Nanobody variants against the Halanaerobium CsbD-like protein

Target, the CsbD-like protein from Halanaerobium: MDKQQLKSDWDDLKDSVQQKWDELTDQDFSEIKGDKDKLISHIQDKYQQSKEKATQEVNKWLAKFDK

Starting nanobody, numbered sequentially along the chain: DVQLVESGGGLVQAGGSLRVSCAASGRTRLILGMGWFRQAPGKEREFVAAISLIDDTTYYADSVKGRFTISRDSAKNTVYLQMNSLKPEDTAVYYCAASNAADDDYYYRPSRYKYWGQGTQVTVSS

Predicted starting complex, target first:
């Protein structure tokens, strides 16, 4: 799933996002608005992860939709 | 924006076989798992089988293991449930369900599934 698909599908991905990252709140979801860089930044903050680790996890999650 | 359509239900004698199908359409790139649930009159909807569309891992309720097989068409967003050695207690409406969850935890729970079909009746006569 590329950046444009993530943005267009964001509202339908809420359950997938919050099941994967259960520390992300409804407020986090509303602020991210399908922006990949914002998703990574919110994960870094909530899980105290490096940018590299959070990017890796987001990329792994996005790749699952390219089945 | 994702639609699921079941087909293949009907009347079959005990000990017989039946195959039901579920076709997914719309934004199918969002679907990471599909499954089958069933509901008999006066009972709660129960898990039957599920398959991951990521790696083809399959899951079964204990009541159907060895008799039912879930599979999919790798070229299409269609899943199948092959039901062998059918019993009268298998009589139910069978529902197709689809999930966009990336992890396989709680695959047996209806709340895990975002998209649902209309159901297809399976009746097993003695």
């Amino acid at each position: 799933m590329d950046k444009q698909q993530l943005k267009s599908d964001w509202d339908d991905l809420k359950d997938s996002v919050q099941q994967k990252w259960d520390e992300l709140t409804d407020q986090d979801f509303s602020e991210i608005k399908g922006d990949k860089d914002k998703l990574i930044s919110h994960i870094q903050d909530k899980y105290q992860q490096s940018k590299e680790k959070a990017t890796q996890e987001v990329n792994k999650w996005l790749a699952k939709f390219d089945k | 924006d994702v639609q699921l359509v079941e087909s293949g239900g009907g009347l079959v004698q005990a000990g017989g076989s039946l195959r039901v199908s579920c076709a997914a359409s719309g934004r199918t790139r969002l679907i990471l798992g599909m499954g089958w649930f069933r509901q008999a009159p006066g009972k709660e909807r129960e898990f039957v089988a599920a398959i991951s569309l990521i790696d083809d891992t399959t899951y079964y309720a204990d009541s159907v293991k060895g008799r039912f097989t879930i599979s999919r068409d790798s070229a299409k967003n269609t899943v199948y449930l092959q039901m062998n050695s059918l019993k009268p207690e298998d009589t139910a409406v069978y529902y197709c369900a689809a999930s966009n969850a990336a992890d396989d935890d709680y695959y047996y729970r209806p709340s895990r599934y975002k998209y649902w079909g209309q159901g297809t009746q399976v009746t097993v006569s003695s």

All structures and changes in binding described here are computed predictions, and none has been measured.

1. Ala101Leu/Ala102Thr replaces two neighbours in the binder's CDR3. Ala101 only grazes the target's Ser16 and Gln19, while Ala102 rests against its Lys64. The variant outperforms the starting design in silico and becomes the reference. Leu101 now lies across target Asp15, Ser16 and Gln19, and Thr102 meets target Trp61, Lys64 and Phe65, with a backbone hydrogen bond to Lys64. Binder Asp103 also gains a hydrogen bond to Gln19. The larger side chains probably fill space that alanine leaves open along these helices, although their separate contributions are unknown.

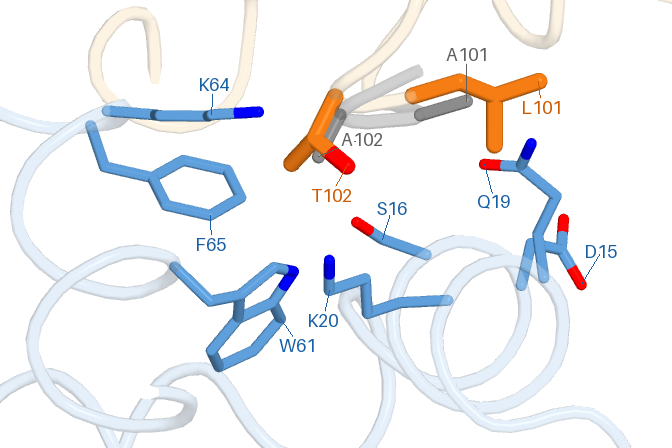
Ala101Leu/Ala102Thr, with old side chains in gray, new ones in orange and target residues, including Ser16, Gln19, Trp61 and Phe65, in blue. Each close-up shows one of several predicted models, with close polar atoms joined by dashes; some don't hold up in repeat predictions, and the text doesn't count them.

2. Ile31Val/Asn100Val/Tyr108Asp/Lys114Gln spans CDR1 and CDR3. Ile31 makes a backbone hydrogen bond to target Lys67, Asn100 bonds to target Asp12 and Ser16, Tyr108 has no lasting contact, and Lys114 forms a salt bridge with target Asp15. The set is predicted to be beneficial and is carried forward. Both valines keep their backbone bonds, but the bond from position 100 to the Asp12 backbone goes. Gln114 lies against Asp15 and hydrogen-bonds to it, while binder Asp1 and Tyr115 gain bonds to Asp12. This rearranged polar network may explain the gain, which cannot be assigned to one replacement.

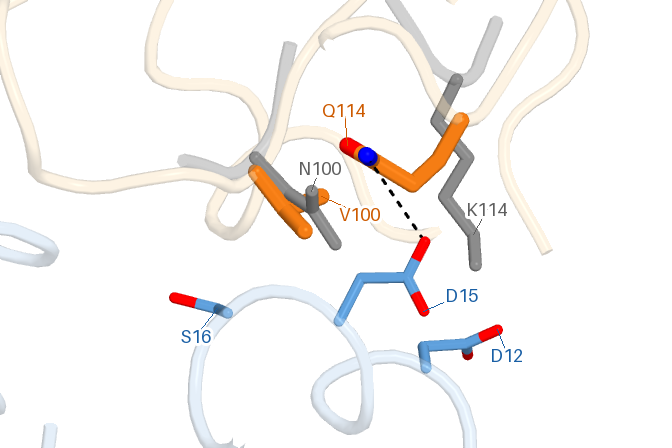
Asn100Val and Lys114Gln beside target Asp12, Asp15 and Ser16.

3. Leu101Phe puts an aromatic ring where leucine touches target Asp15, Ser16 and Gln19. In silico it underperforms the reference by a wide margin, so leucine stays. Phenylalanine reaches the same three residues, but the hydrogen bonds from binder Gln114 to Asp15 and from binder Tyr115 to target Asp12 disappear. The rigid ring may fit only by shifting the surrounding interface.

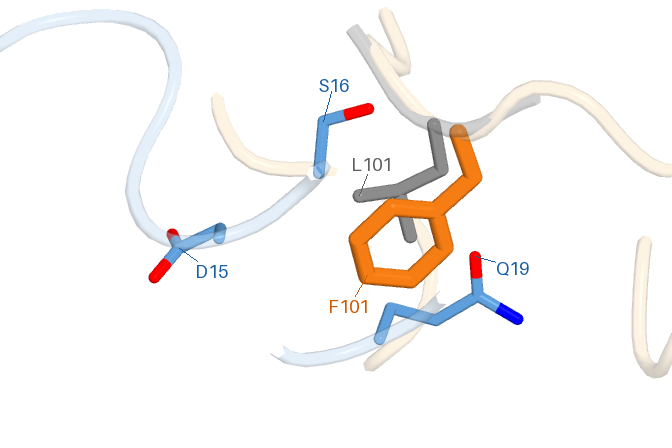
Leu101Phe with target Asp15, Ser16 and Gln19.

4. Arg27Lys alters a CDR1 residue that forms salt bridges with target Asp9 and Asp12, leans on Asp9 and hydrogen-bonds to the Ser8 backbone. The replacement is predicted to be beneficial and joins the reference. Lysine makes all the same contacts, so they do not explain the gain. Either side chain supplies a positive charge that complements this acidic stretch of helix.

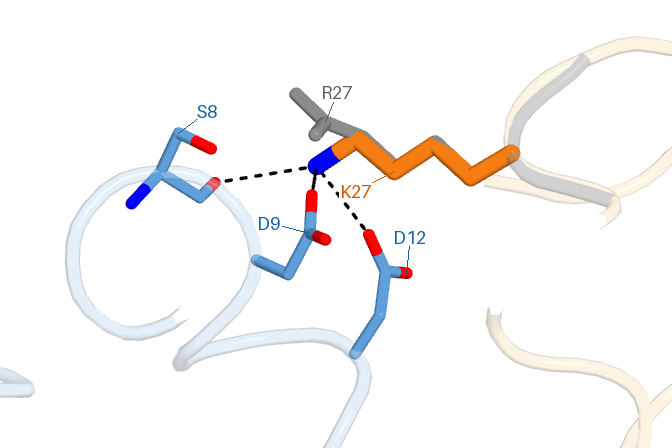
Arg27Lys next to target Ser8, Asp9 and Asp12.

5. Leu32Lys/Val100Ala/Leu101Tyr/Tyr115Glu changes four contacting residues. On the target, Leu32 touches Lys64 and Phe65, the Val100 backbone bonds to Ser16, Leu101 covers Asp15, Ser16 and Gln19, and Tyr115 bonds to Asp12. The variant underperforms severely in silico and is dropped. It has no reliable bound arrangement from which to read contacts. Plausibly, placing lysine near target Lys64 and glutamate near target Asp12 causes repulsion, but the four effects cannot be separated.

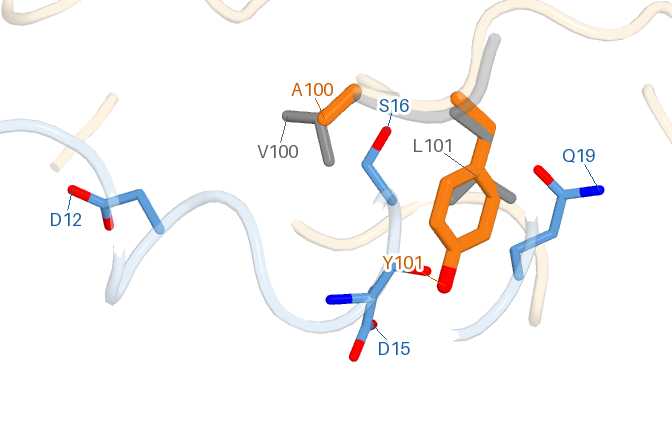
Leu101Tyr and Val100Ala, overlaid on the reference pose, with target Asp12, Asp15, Ser16 and Gln19.

6. Arg29Lys/Leu30Met/Leu32Ile/Val100Ile keeps each residue in its chemical class. Arg29 pairs with target Asp9, Leu30 sits against target Asp9, Asp12 and Leu13, Leu32 contacts target Lys64 and Phe65, and the Val100 backbone bonds to target Ser16. The combination is predicted to be strongly deleterious, and the reference stands. The nanobody cannot be placed with confidence, leaving the cause unresolved. The result suggests that side-chain shape matters here as well as charge and hydrophobicity.

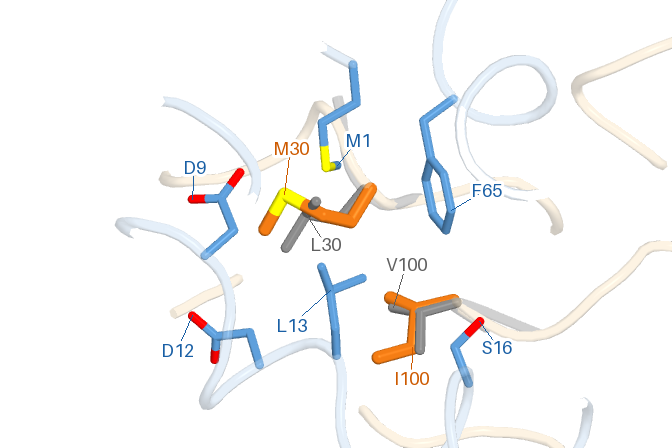
Leu30Met and Val100Ile, superimposed on the reference pose, near target Asp9, Asp12, Leu13, Ser16 and Phe65.

7. Leu32Ser brings a small polar side chain to the CDR1 position that rests on target Lys64 and Phe65. It greatly underperforms in silico and is not kept. Serine makes no persistent contact, and binder Leu101, Asp103 and Tyr115 each lose an interaction, although binder Ile54 now reaches Lys64. Position 32 probably needs enough nonpolar surface to cover the Phe65 ring.

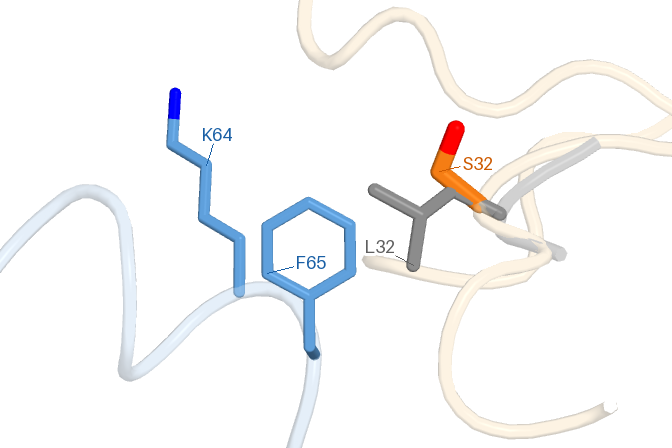
Leu32Ser alongside target Lys64 and Phe65.

8. Leu101Tyr, this time alone, replaces the leucine lying on target Asp15, Ser16 and Gln19. The predicted effect is strongly deleterious, and leucine remains. Tyrosine touches the same residues, but binder Lys27 and Gln114 lose their hydrogen bonds to target Ser8 and Asp15, and binder Asp103 no longer rests on Gln19. As with phenylalanine, the ring seems to be accommodated at the expense of other contacts.

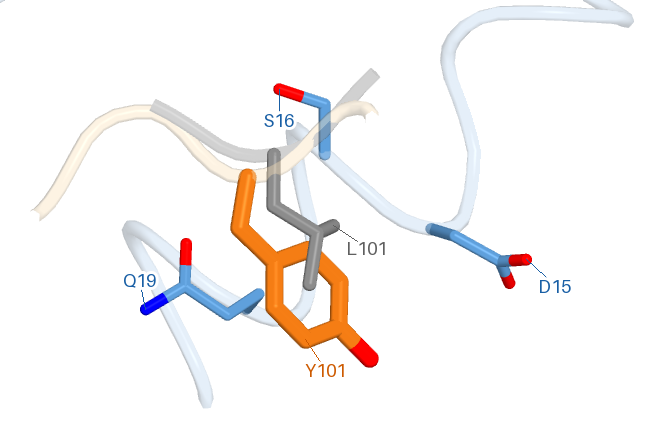
Leu101Tyr with target Asp15, Ser16 and Gln19.

9. Leu30Asn/Asp55Gly changes the leucine that meets target Asp9, Asp12 and Leu13, together with a CDR2 aspartate that has no regular partner on the target. This variant underperforms heavily in silico and is set aside. Its modelled position is too uncertain to interpret. Loss of nonpolar contact with Leu13 is the likelier cause, though glycine could also loosen CDR2.

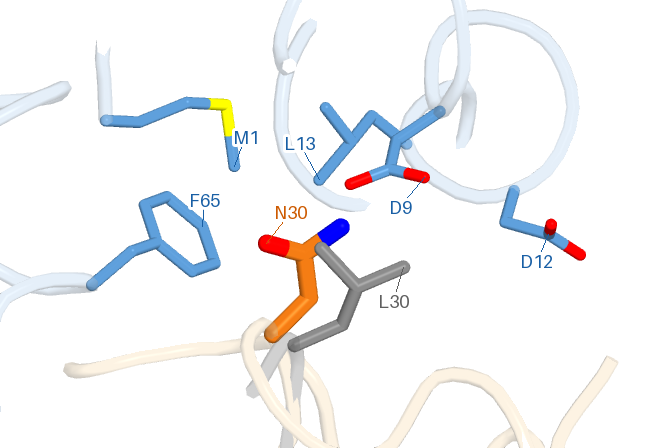
Leu30Asn, placed on the reference pose, among target Met1, Asp9, Asp12, Leu13 and Phe65.

10. Asp105Thr removes a negative charge from a CDR3 position with no sustained target contact. It is predicted to be neutral, and the reference keeps aspartate. Threonine does not engage the target either, which probably explains why the exchange matters so little.

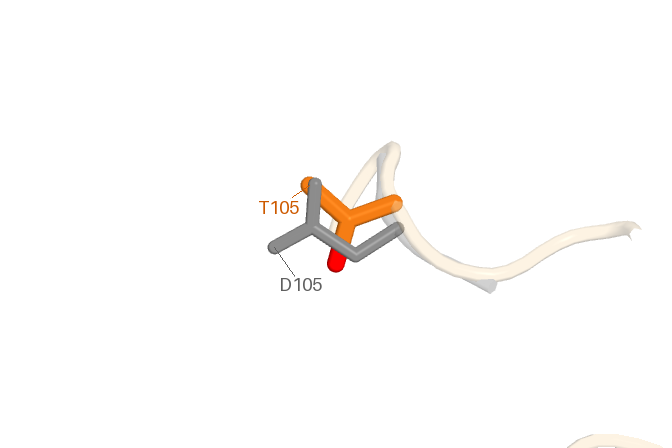
Asp105Thr, with no target residue near enough to be drawn.

11. Val100Asn restores the starting residue at a position whose backbone bonds to target Ser16. The variant performs on a par with the reference in silico, and valine is retained. Asparagine keeps that bond and regains one to the target's Asp12 backbone. Elsewhere, binder Thr28 bonds to target Lys67 and Leu30 reaches target Phe65, while Tyr115 loses its bond to Asp12. These changes may offset each other, and they suggest that Asn100Val is not the main source of the gain in variant 2.

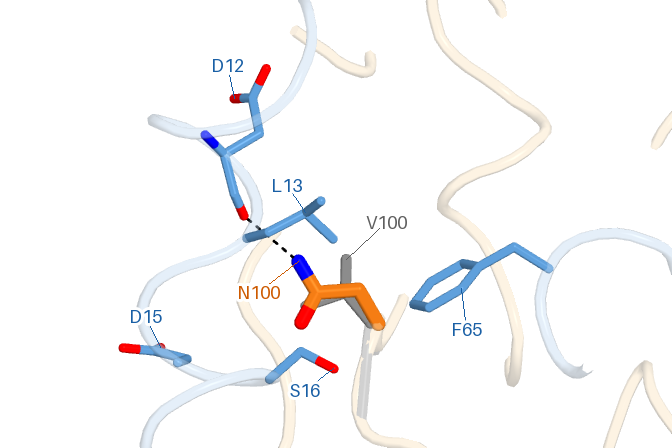
Val100Asn near target Asp12, Leu13, Asp15 and Ser16.

12. Leu30Tyr introduces a phenol ring where leucine contacts target Asp9, Asp12 and Leu13. Predicted to be highly deleterious, it is discarded. No dependable complex emerges, so the reason can only be inferred: the space beside Leu13 may be too tight for a long, flat side chain with a polar tip.

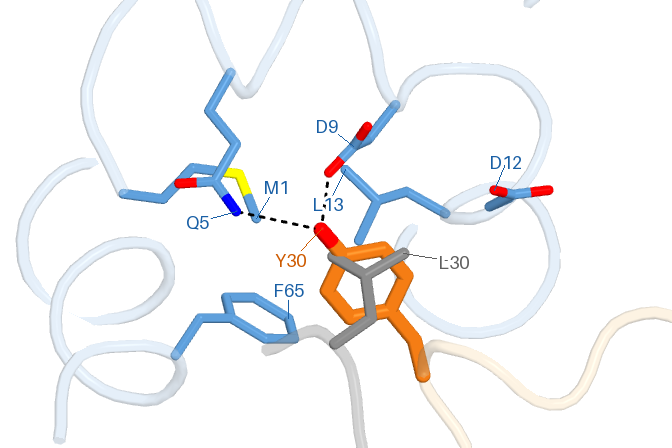
Leu30Tyr, overlaid on the reference pose, with target residues including Asp9, Asp12, Leu13 and Phe65.

13. Leu30Ile moves the branch point of the same side chain, which touches target Asp9, Asp12 and Leu13. The variant outperforms the reference in silico and takes its place. Isoleucine keeps all three contacts and adds target Phe65. Binder Thr28 gains a backbone bond to target Lys67, and Ile54 settles against target Lys64. A closer aliphatic fit between Leu13 and Phe65 is plausible, though touching Phe65 cannot be the whole reason, since leucine also does so in the neutral variant 11.

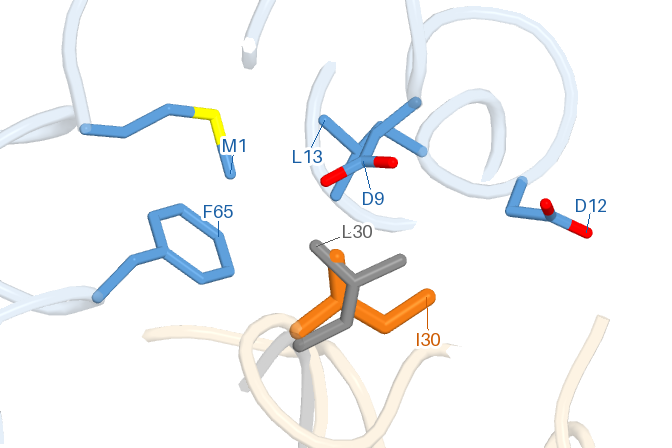
Leu30Ile among target Met1, Asp9, Asp12, Leu13 and Phe65.

14. Leu53Asp/Leu101Arg/Gln114Asn/Tyr115Trp spans CDR2 and CDR3. Leu53 lies on target Lys67, Leu101 covers target Asp15, Ser16 and Gln19, and Gln114 and Tyr115 bond to target Asp15 and Asp12, respectively. In silico the variant underperforms by a large margin, leaving the reference unchanged. Asp53 still touches Lys67 and Asn114 still bonds to Asp15, but Arg101 loses Ser16, and Trp115 rests on Asp12 without a hydrogen bond. Binder Ile30 and Thr102 also lose target Phe65 and Trp61, respectively. A poor fit of arginine would agree with the sensitivity of position 101, but its effect is not isolated.

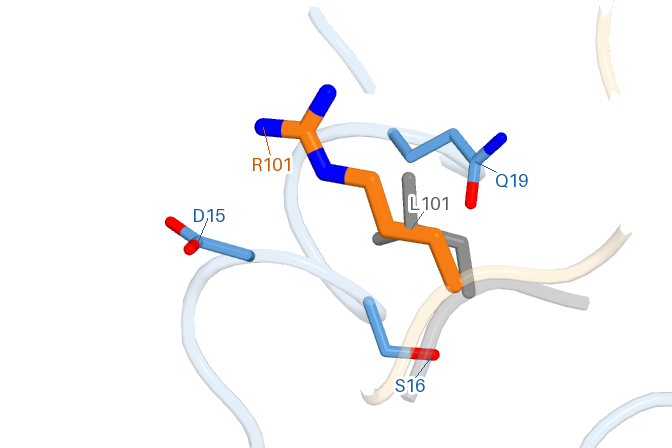
Leu101Arg with target Asp15, Ser16 and Gln19.

15. Leu32Val/Thr102Gln alters two residues that share target Lys64 and Phe65, with Thr102 also touching target Trp61. The pair is predicted to be neutral and is not adopted. Val32 holds only Phe65, while Gln102 keeps all three partners and adds a hydrogen bond to the Trp61 backbone. Binder Lys27 loses its salt bridge to target Asp9, Ile30 loses Phe65, and Leu101 loses target Ser16. Both replacements may be tolerated, or a gain from one may mask a loss from the other.

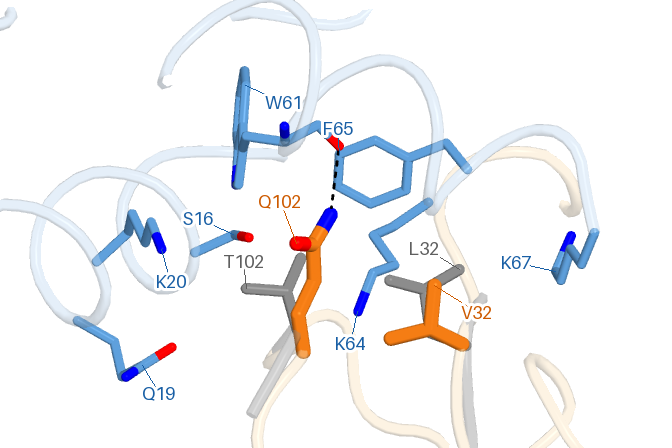
Leu32Val/Thr102Gln with target residues including Trp61, Lys64, Phe65 and Lys67.

16. Leu101Val shortens the side chain that spans target Asp15, Ser16 and Gln19. It underperforms in silico, though less sharply than the aromatic replacements, and is not retained. Valine reaches the same three residues, but binder Thr102 loses target Trp61 and Phe65, and Ile30 also loses Phe65. A shorter side chain, branched near the backbone, may reposition the loop and draw its neighbour off the aromatic patch.

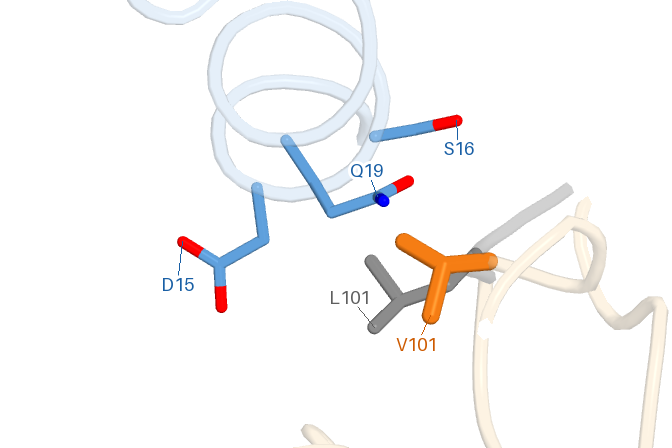
Leu101Val beside target Asp15, Ser16 and Gln19.

17. Leu101Asp puts a carboxylate in place of the similarly sized leucine on target Asp15, Ser16 and Gln19. The replacement is predicted to be strongly deleterious, so leucine is kept. Asp101 touches only Gln19, binder Gln114 and Tyr115 lose their hydrogen bonds, and Ile30 parts from target Phe65. Repulsion from Asp15 and the loss of nonpolar surface probably both contribute.

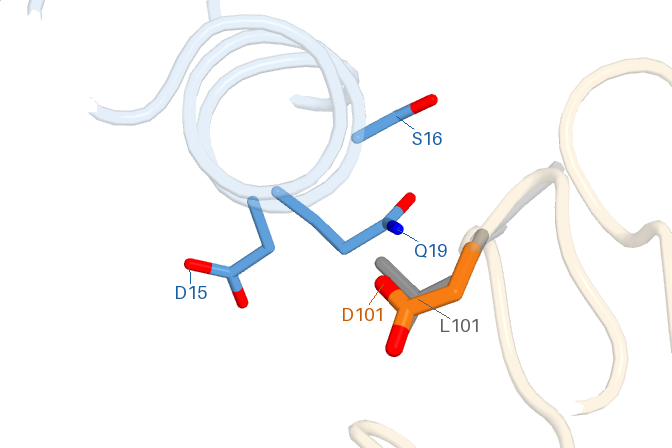
Leu101Asp with target Asp15, Ser16 and Gln19.

The best design overall is variant 13, which far outperforms the starting nanobody in silico and has a confidently predicted interface. It carries Arg27Lys/Leu30Ile/Ile31Val/Asn100Val/Ala101Leu/Ala102Thr/Tyr108Asp/Lys114Gln.

Final sequence: DVQLVESGGGLVQAGGSLRVSCAASGKTRIVLGMGWFRQAPGKEREFVAAISLIDDTTYYADSVKGRFTISRDSAKNTVYLQMNSLKPEDTAVYYCAASVLTDDDYYDRPSRYQYWGQGTQVTVSS

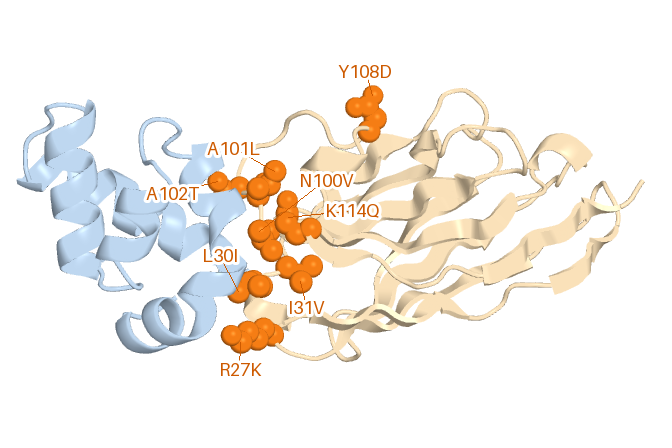
The whole final complex, with the target in pale blue, the binder in pale orange and side chains that differ from the start as orange spheres.

The predictions favor a binder with medium-sized aliphatic side chains at the centre of the interface. Position 30 does best with isoleucine against target Leu13 and Phe65, and position 101 with leucine across target Asp15, Ser16 and Gln19. Position 32 appears to need a nonpolar side chain that reaches Phe65, while position 102 covers target Trp61, Lys64 and Phe65. Leucine with threonine serves at these two positions, and valine with glutamine does about as well.

Around this centre, the favored design meets the target's acidic helix with positive or neutral polar groups: lysine in preference to arginine at 27, Arg29 beside target Asp9, and Gln114 and Tyr115 bonding to target Asp15 and Asp12. Of these, only position 27 is tested alone. Backbone hydrogen bonds tie CDR1 to target Lys67 and position 100 to target Ser16, with valine and asparagine about equally acceptable at 100.

The predictions argue against tyrosine at 30, serine at 32, and aromatic, acidic or shorter side chains at 101. Asparagine at 30, lysine at 32 and arginine at 101 are also suspect, although they appear only in combinations. Added bulk at 30 or 101 deserves particular caution, because a larger residue can keep its own contacts, as the rings at 101 do, while predicted binding falls steeply.